Mutations in a nanobody designed against a YraN family protein

The target is the YraN family protein of Veillonella montpellierensis: MDSKLFNKRWLGQHGEEKAVSYLIKKGYHILSTNYTCPFGEIDIIAMIDEMIVFVEVKTRTSIRYGIPIEAVNWKKRQHIKKTAFHYIDQEGLYDRNIRFDVIAIVVHDDDSYDIEHYEMCF

The starting nanobody, numbered sequentially along its chain, is: QVKLEESGGGSVQTGGSLRLTCAASGRTLSDYNVGWFRQAPGKEREFVSGIIVEFDYIGYADSVKGRFTISRDNAKNTVDLQMNSLKPEDTAIYYCAAGTRWGSYRLVEAYDYWGQGTQVTVSS

Computed backbone of the complex, before any changes:
Amino acid sequence: MDSKLFNKRWLGQHGEEKAVSYLIKKGYHILSTNYTCPFGEIDIIAMIDEMIVFVEVKTRTSIRYGIPIEAVNWKKRQHIKKTAFHYIDQEGLYDRNIRFDVIAIVVHDDDSYDIEHYEMCF
Amino acid sequence: QVKLEESGGGSVQTGGSLRLTCAASGRTLSDYNVGWFRQAPGKEREFVSGIIVEFDYIGYADSVKGRFTISRDNAKNTVDLQMNSLKPEDTAIYYCAAGTRWGSYRLVEAYDYWGQGTQVTVSS
Repeated sequence: MDSKLFNKRWLGQHGEEKAVSYLIKKGYHILSTNYTCPFGEIDIIAMIDEMIVFVEVKTRTSIRYGIPIEAVNWKKRQHIKKTAFHYIDQEGLYDRNIRFDVIAIVVHDDDSYDIEHYEMCF
Repeated sequence: QVKLEESGGGSVQTGGSLRLTCAASGRTLSDYNVGWFRQAPGKEREFVSGIIVEFDYIGYADSVKGRFTISRDNAKNTVDLQMNSLKPEDTAIYYCAAGTRWGSYRLVEAYDYWGQGTQVTVSS
């Protein structure tokens, strides 16, 4: 019972680590992780080619579910967008292009994983 | 096409207040990001405040935070800028602008439609 709840939290932490490693290998520079402000939270903030990229990480276990990864719902998208613009204002990054991405990670029993990176998702 | 008209400008003493109104016709402002910009003599047009309507985000330039308040009224199709504790350095022509690109919302390039401007003069 508690193991399923613990596994979801554990996957959240490890999923973000895998997403960070993936982005670094793809040439992104990580600006912040787990950025929080009164409007909400952003899992990863990164830069590539002078573009600021705000990333939502979605993780899950089990290829047996067969369940498609959930889209970021409208309410969460609003909070992510507000949080992103709070970051832009705090850091003075007014002249940068921005992009909102989703990284989906499925972690398997053998610690292998699949990564899907949806650029400009929302 | 949206047309914008600013009103509420005028002369006021230091410490005074003015309320600027940006009224739109042709299209509803609720479909746009709306910004207030100002231009003092010999200076570039600078950002004052803006609303990114899609997710209801409001930003202010540091020089006006705590003194100015931007608000919108969808029923009147207006966006207002309440300016309190005015200083001589607030003297400028104030412009209302509307656009659909929310990246770089503090930059004039993000806005496609502009009003004619209204003069605000703050005397010592």

All structures and outcomes here are computed predictions, with nothing measured in a laboratory.

The first mutant, Phe55Tyr/Leu107Arg, changes two binder loops. Phe55 in CDR2 rests against target Gln78, Lys81, Lys82 and Phe85, while Leu107 in CDR3 meets target Asp95. This variant is predicted to bind far worse than the starting design, which remains the current lead. No reliable complex emerges. The added hydroxyl may fit poorly against the target helix, although either mutation could be responsible.

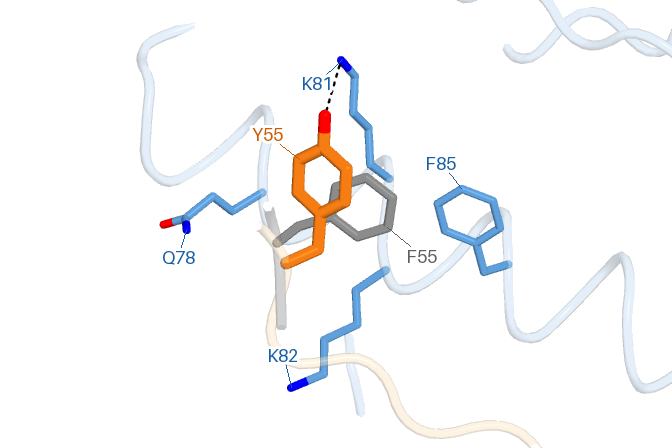
Phe55Tyr is shown with the old side chain gray, the new one orange, and target Gln78, Lys81, Lys82 and Phe85 blue. In every panel, a dashed line is a polar contact in that particular model; the text goes by what most predictions agree on, which may be fewer bonds.

Phe55Trp/Trp102Tyr changes the same phenylalanine and a CDR3 tryptophan that lies against target Lys81, Phe85, Ile98 and Phe100. Predicted binding strength shrinks sharply. Both replacements are aromatic, which suggests that ring size and shape matter at one or both sites.

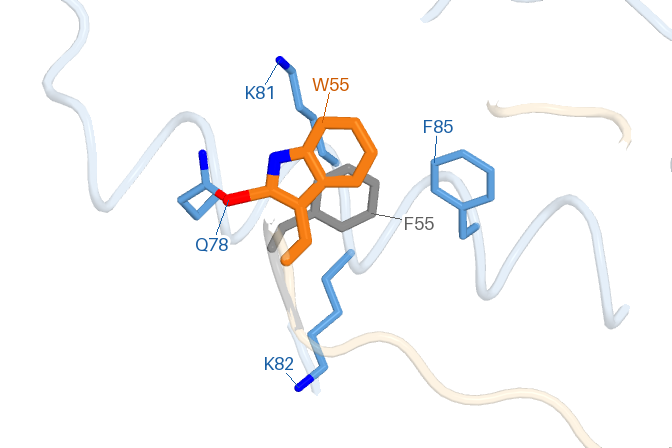
Phe55Trp is shown with target Gln78, Lys81, Lys82 and Phe85.

Phe55Lys/Asp56Glu alters Phe55 and its neighbour, which only grazes target Lys82. With this pair present, the binder's modelled hold loosens greatly. A likely cause is the exchange of a ring for a positive charge beside the target's lysines.

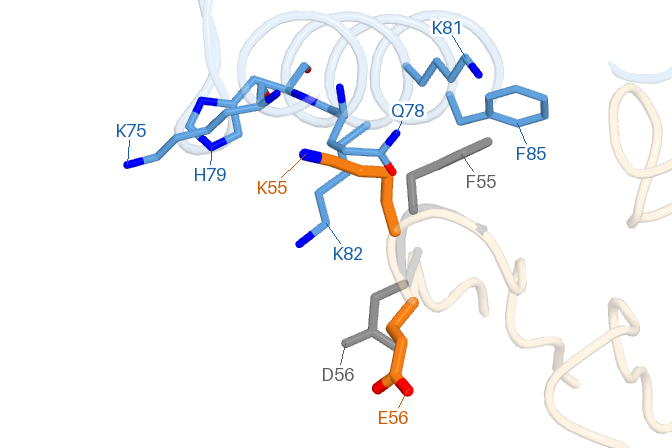
Phe55Lys/Asp56Glu is overlaid on the lead's pose near target Gln78, Lys81, Lys82 and Phe85.

Phe55Glu/Tyr105Gln replaces Phe55 and a CDR3 tyrosine that contacts target Phe85 and hydrogen-bonds to target Asp89. The pair greatly weakens predicted binding. Glutamate might attract the nearby lysines, but apparently cannot make up for the lost aromatic packing.

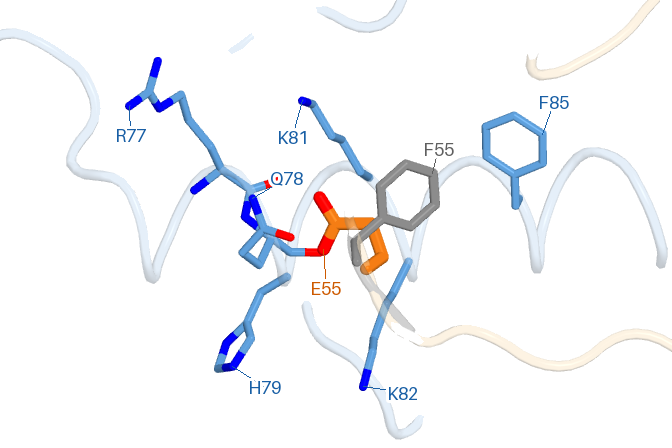
Phe55Glu is overlaid on the lead's pose near target Gln78, Lys81, Lys82 and Phe85.

Gly59Glu/Ser104Ile/Arg106His/Leu107Val spans both loops. Gly59 brushes target Asp89, and Ser104 brushes target Tyr94 and Asp95. Arg106 forms a salt bridge with Asp89 and leans on Tyr94, while Leu107 meets Asp95. I read the prediction as a large loss for binding. Adding an acid near Asp89 while removing its positive partner may be unfavourable.

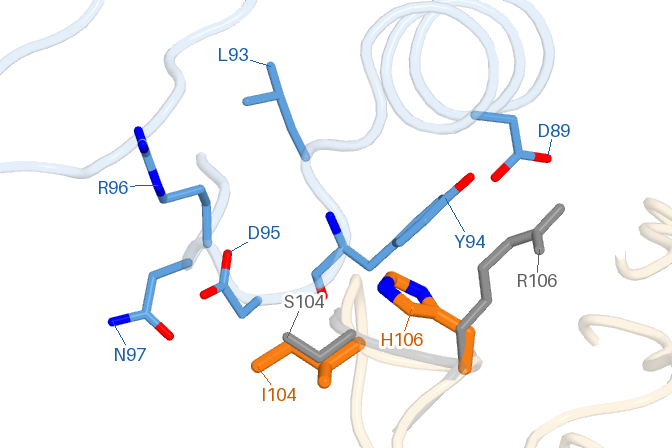
Arg106His and Ser104Ile are overlaid on the lead's pose near target Asp89, Tyr94 and Asp95.

Glu54Asp/Phe55Tyr/Tyr57Gln/Tyr105Arg revisits Phe55 and Tyr105 and changes two more CDR2 residues. Glu54 forms a salt bridge with target Lys81. Tyr57 lies against target Phe39, Phe85, His86 and Asp89, hydrogen-bonding to Asp89 and the Phe85 backbone. The mutant is expected to bind much worse, plausibly because several rings around target Phe85 are disturbed at once.

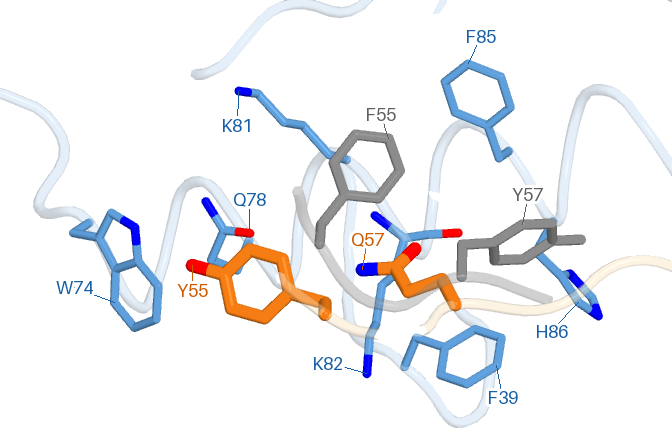
Tyr57Gln and Phe55Tyr are overlaid on the lead's pose near target Phe39, Lys81, Phe85 and His86.

Glu54His/Phe55Trp changes adjacent binder residues that both contact target Lys81. Computed binding strength falls steeply. Histidine cannot preserve the salt bridge, and tryptophan may be too bulky here.

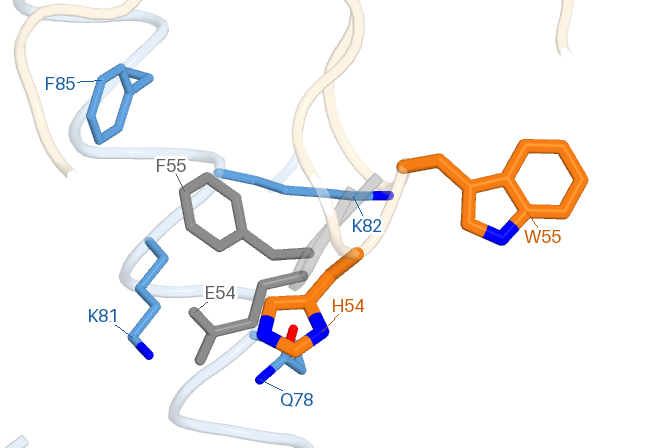
Glu54His/Phe55Trp is overlaid on the lead's pose near target Gln78, Lys81, Lys82 and Phe85.

Ile52Phe/Phe55Glu replaces CDR2 side chains that both rest on target Phe85. With these mutations, the predicted hold loosens severely. Crowding at position 52, a charge in place of the ring at 55, or both could spoil this nonpolar contact.

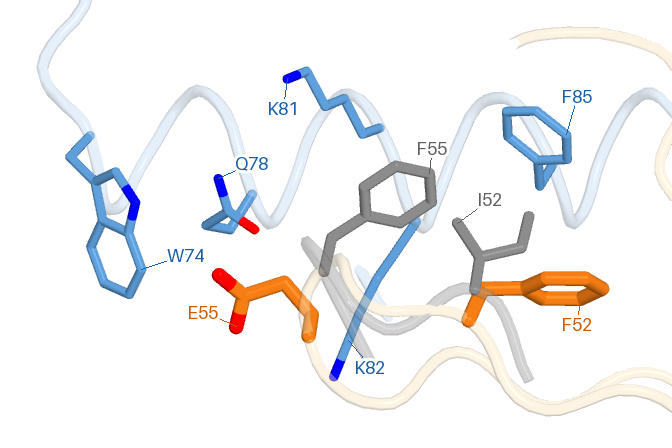
Ile52Phe/Phe55Glu is overlaid on the lead's pose near target Lys81, Lys82 and Phe85.

Tyr57Glu/Arg106Asn alters two partners of target Asp89, one held by a hydrogen bond and the other by a salt bridge. It weakens modelled binding greatly. Glutamate probably sacrifices the tyrosine's broad packing while bringing like charges together.

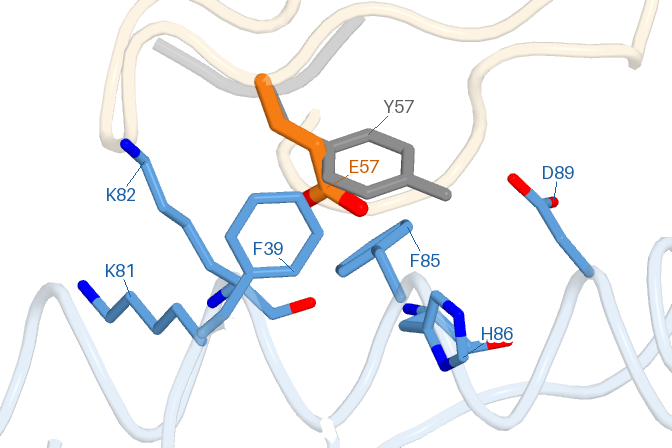
Tyr57Glu is overlaid on the lead's pose near target Phe39, Phe85, His86 and Asp89.

Asp56Tyr/Gly103Arg enlarges residues that only skim target Lys82 and Phe85, respectively. In my reading, this is a predicted gain for binding, and the mutant becomes the current lead. Tyr56 makes a backbone hydrogen bond to Lys82, while Arg103 lightly touches target Phe85, Ile98, Phe100 and Phe122. The larger residues may extend the interface, though their contributions cannot be separated.

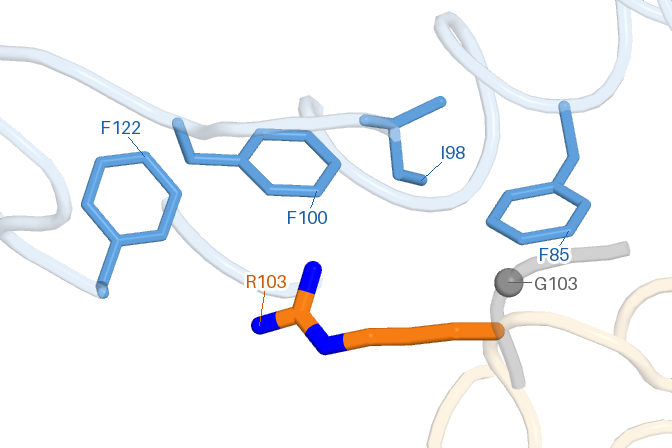
Gly103Arg is shown with target Phe85, Ile98, Phe100 and Phe122.

Ile52Ala/Val108Asp changes the isoleucine against target Phe85 and a CDR3 valine with no consistent target contact. As a result, predicted affinity decreases sharply. Alanine may leave a gap beside Phe85, or aspartate may unsettle the loop.

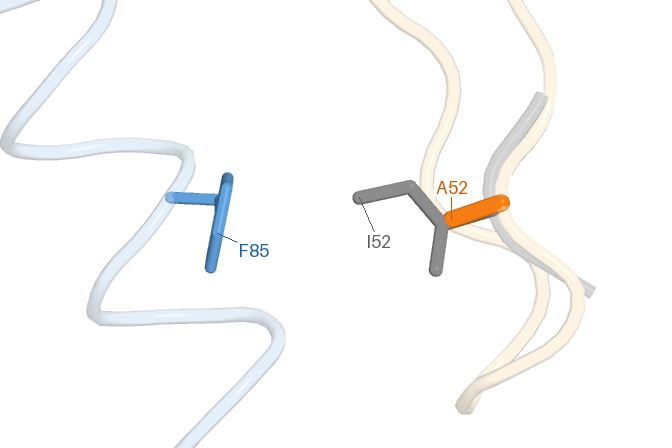
Ile52Ala is overlaid on the lead's pose beside target Phe85.

Ile52Val/Ser104Gly/Arg106Asn/Leu107Arg changes the same isoleucine and three CDR3 residues. In the current lead, Ser104 has no regular partner, Arg106 engages target Asp89 and Tyr94, and Leu107 grazes target Asp95. The mutant is predicted to bind better and becomes the current lead.

Val52 keeps the Phe85 contact, Gly104 forms a hydrogen bond between its backbone and that of Tyr94, Asn106 rests on Tyr94, and Arg107 makes a salt bridge with Asp95. The binder also shifts. Its Phe55 trades packing against target Gln78 and Lys82 for Ile98 and Phe100, and gains a backbone hydrogen bond with Lys82. These contacts seem to outweigh the lost salt bridges from Glu54 to target Lys81 and from Arg106 to target Asp89. Both Arg106Asn and Leu107Arg appear in earlier rejected mutants, so a poor combination does not rule out its parts.

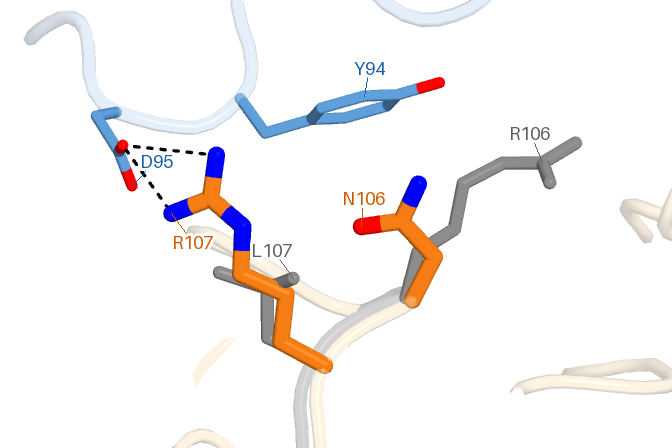
Arg106Asn and Leu107Arg are shown with target Tyr94 and Asp95, the previous binder overlaid on the mutant's pose.

Phe55Leu/Tyr105Gly replaces Phe55, now against target Lys81, Phe85, Ile98 and Phe100, and Tyr105, which contacts target Phe85, Asp89 and Tyr94. Modelled binding is far worse, with no dependable placement of the binder. Leucine lacks a flat aromatic face, and glycine gives up both packing and the hydrogen bond to Asp89, so either could explain the loss.

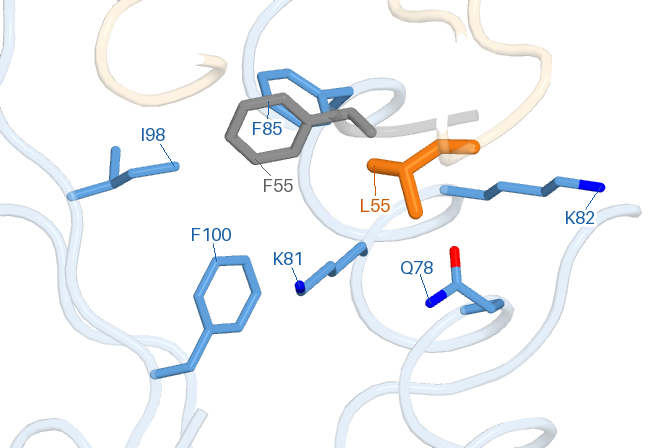
Phe55Leu is shown with target Lys81, Phe85, Ile98 and Phe100.

Phe55Val/Tyr56Thr changes Phe55 together with Tyr56, which now lies along target Trp74, Gln78 and Lys81. Expected binding strength shrinks greatly. Short, branched side chains probably cannot cover the surface that the rings reach.

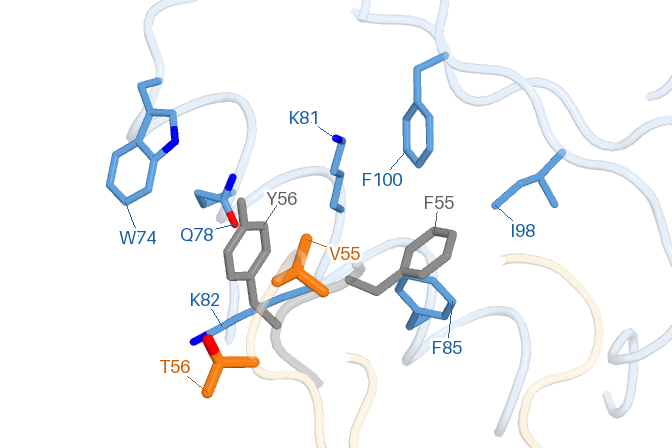
Phe55Val/Tyr56Thr is shown with target Trp74, Gln78, Lys81, Phe85, Ile98 and Phe100.

Phe55Ile/Gly59Ile replaces the same phenylalanine and the glycine that skims target Asp89. With both present, the computed hold becomes much looser. Hydrophobicity alone may be insufficient at position 55, or position 59 may lack room for a side chain.

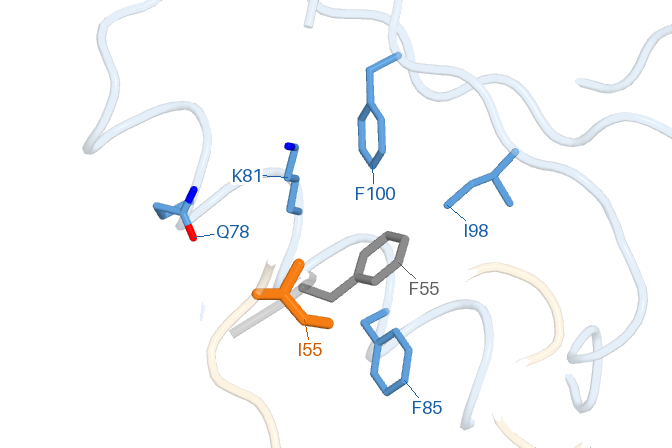
Phe55Ile is shown with target Lys81, Phe85, Ile98 and Phe100.

Val52Leu/Asn106Arg lengthens residues resting on target Phe85 and Tyr94, respectively. It greatly weakens predicted binding. Since earlier leads accommodate Arg106, the cause may be leucine's shape or a poor fit of arginine in the shifted pose.

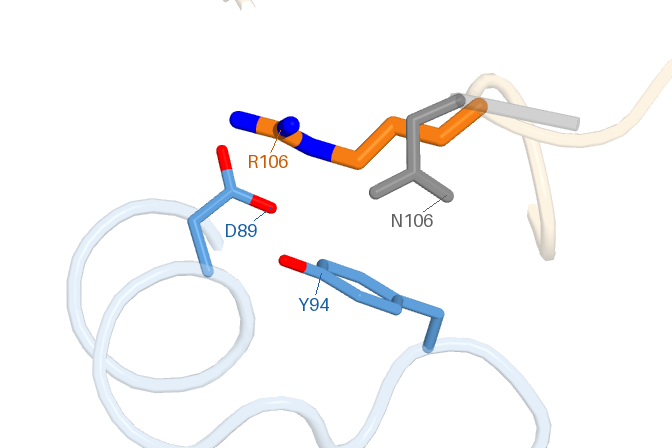
Asn106Arg is shown with target Asp89 and Tyr94.

Tyr32Leu/Arg101Ser changes a CDR1 and a CDR3 residue, neither in steady contact with the target. I take the computed result as a gain for binding, and the mutant becomes the current lead. Neither new residue has a steady target partner, so direct contacts do not explain the improvement.

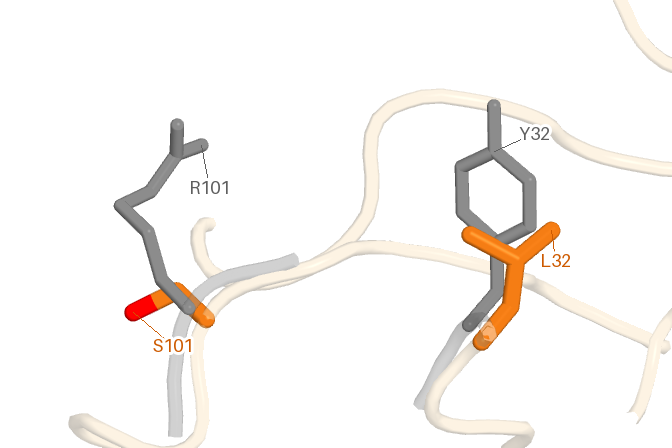
Tyr32Leu/Arg101Ser is shown with no target residue near enough to draw.

Tyr56Gln/Arg103Tyr replaces Tyr56, lying against target Gln78 and Lys81, and Arg103, now hydrogen-bonded to target Asn97 and the backbone of target Arg96. As a result, predicted affinity decreases greatly, and the lead is retained. Glutamine may cover the helix less well, and tyrosine is unlikely to reproduce arginine's hydrogen bonds.

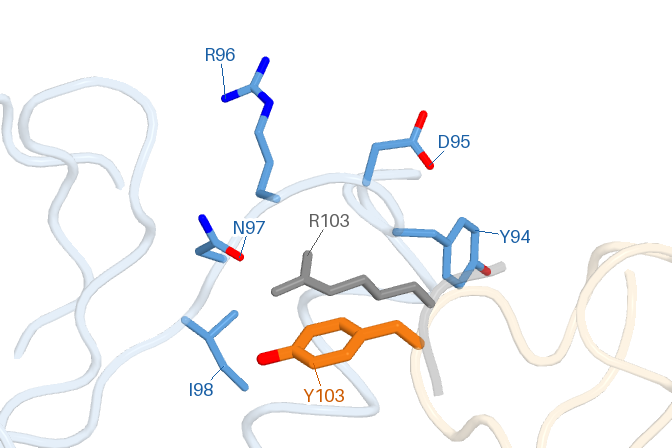
Arg103Tyr is shown with target Tyr94, Asp95, Arg96, Asn97 and Ile98.

The best design overall carries Tyr32Leu/Ile52Val/Asp56Tyr/Arg101Ser/Gly103Arg/Ser104Gly/Arg106Asn/Leu107Arg. Its interface is confidently modelled, and it is predicted to bind far better than the start. Its sequence is: QVKLEESGGGSVQTGGSLRLTCAASGRTLSDLNVGWFRQAPGKEREFVSGIVVEFYYIGYADSVKGRFTISRDNAKNTVDLQMNSLKPEDTAIYYCAAGTSWRGYNRVEAYDYWGQGTQVTVSS

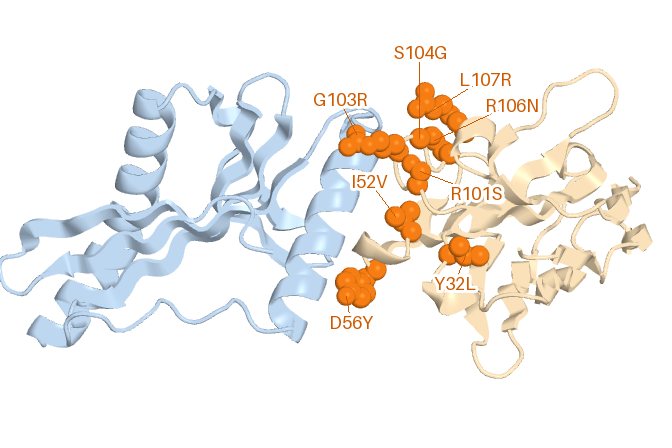
The final complex shows the target in pale blue, the binder in pale orange, and side chains that differ from the start as orange spheres.

The predictions favour a binder that surrounds target Phe85 with aromatic side chains. Binder Phe55 also reaches target Ile98 and Phe100, Trp102 covers target Ile88, Tyr94 and Ile98, and Tyr57 and Tyr105 combine ring packing with hydrogen bonds to target Asp89. A compact valine suits position 52, and Tyr56 extends the contact to target Gln78 and Lys81. Along the target loop from Tyr94 to Asn97, the models favour a flexible glycine at binder position 104 and polar partners around it: Arg103 and Asn106 for hydrogen bonds, and Arg107 for a salt bridge to Asp95.

The same predictions argue against removing these rings, placing acids near target Asp89, or departing from valine or isoleucine at position 52. Every mutant that replaces Phe55 fares far worse, even with another aromatic residue there. Because no mutation is tested alone, these preferences are inferences from combinations.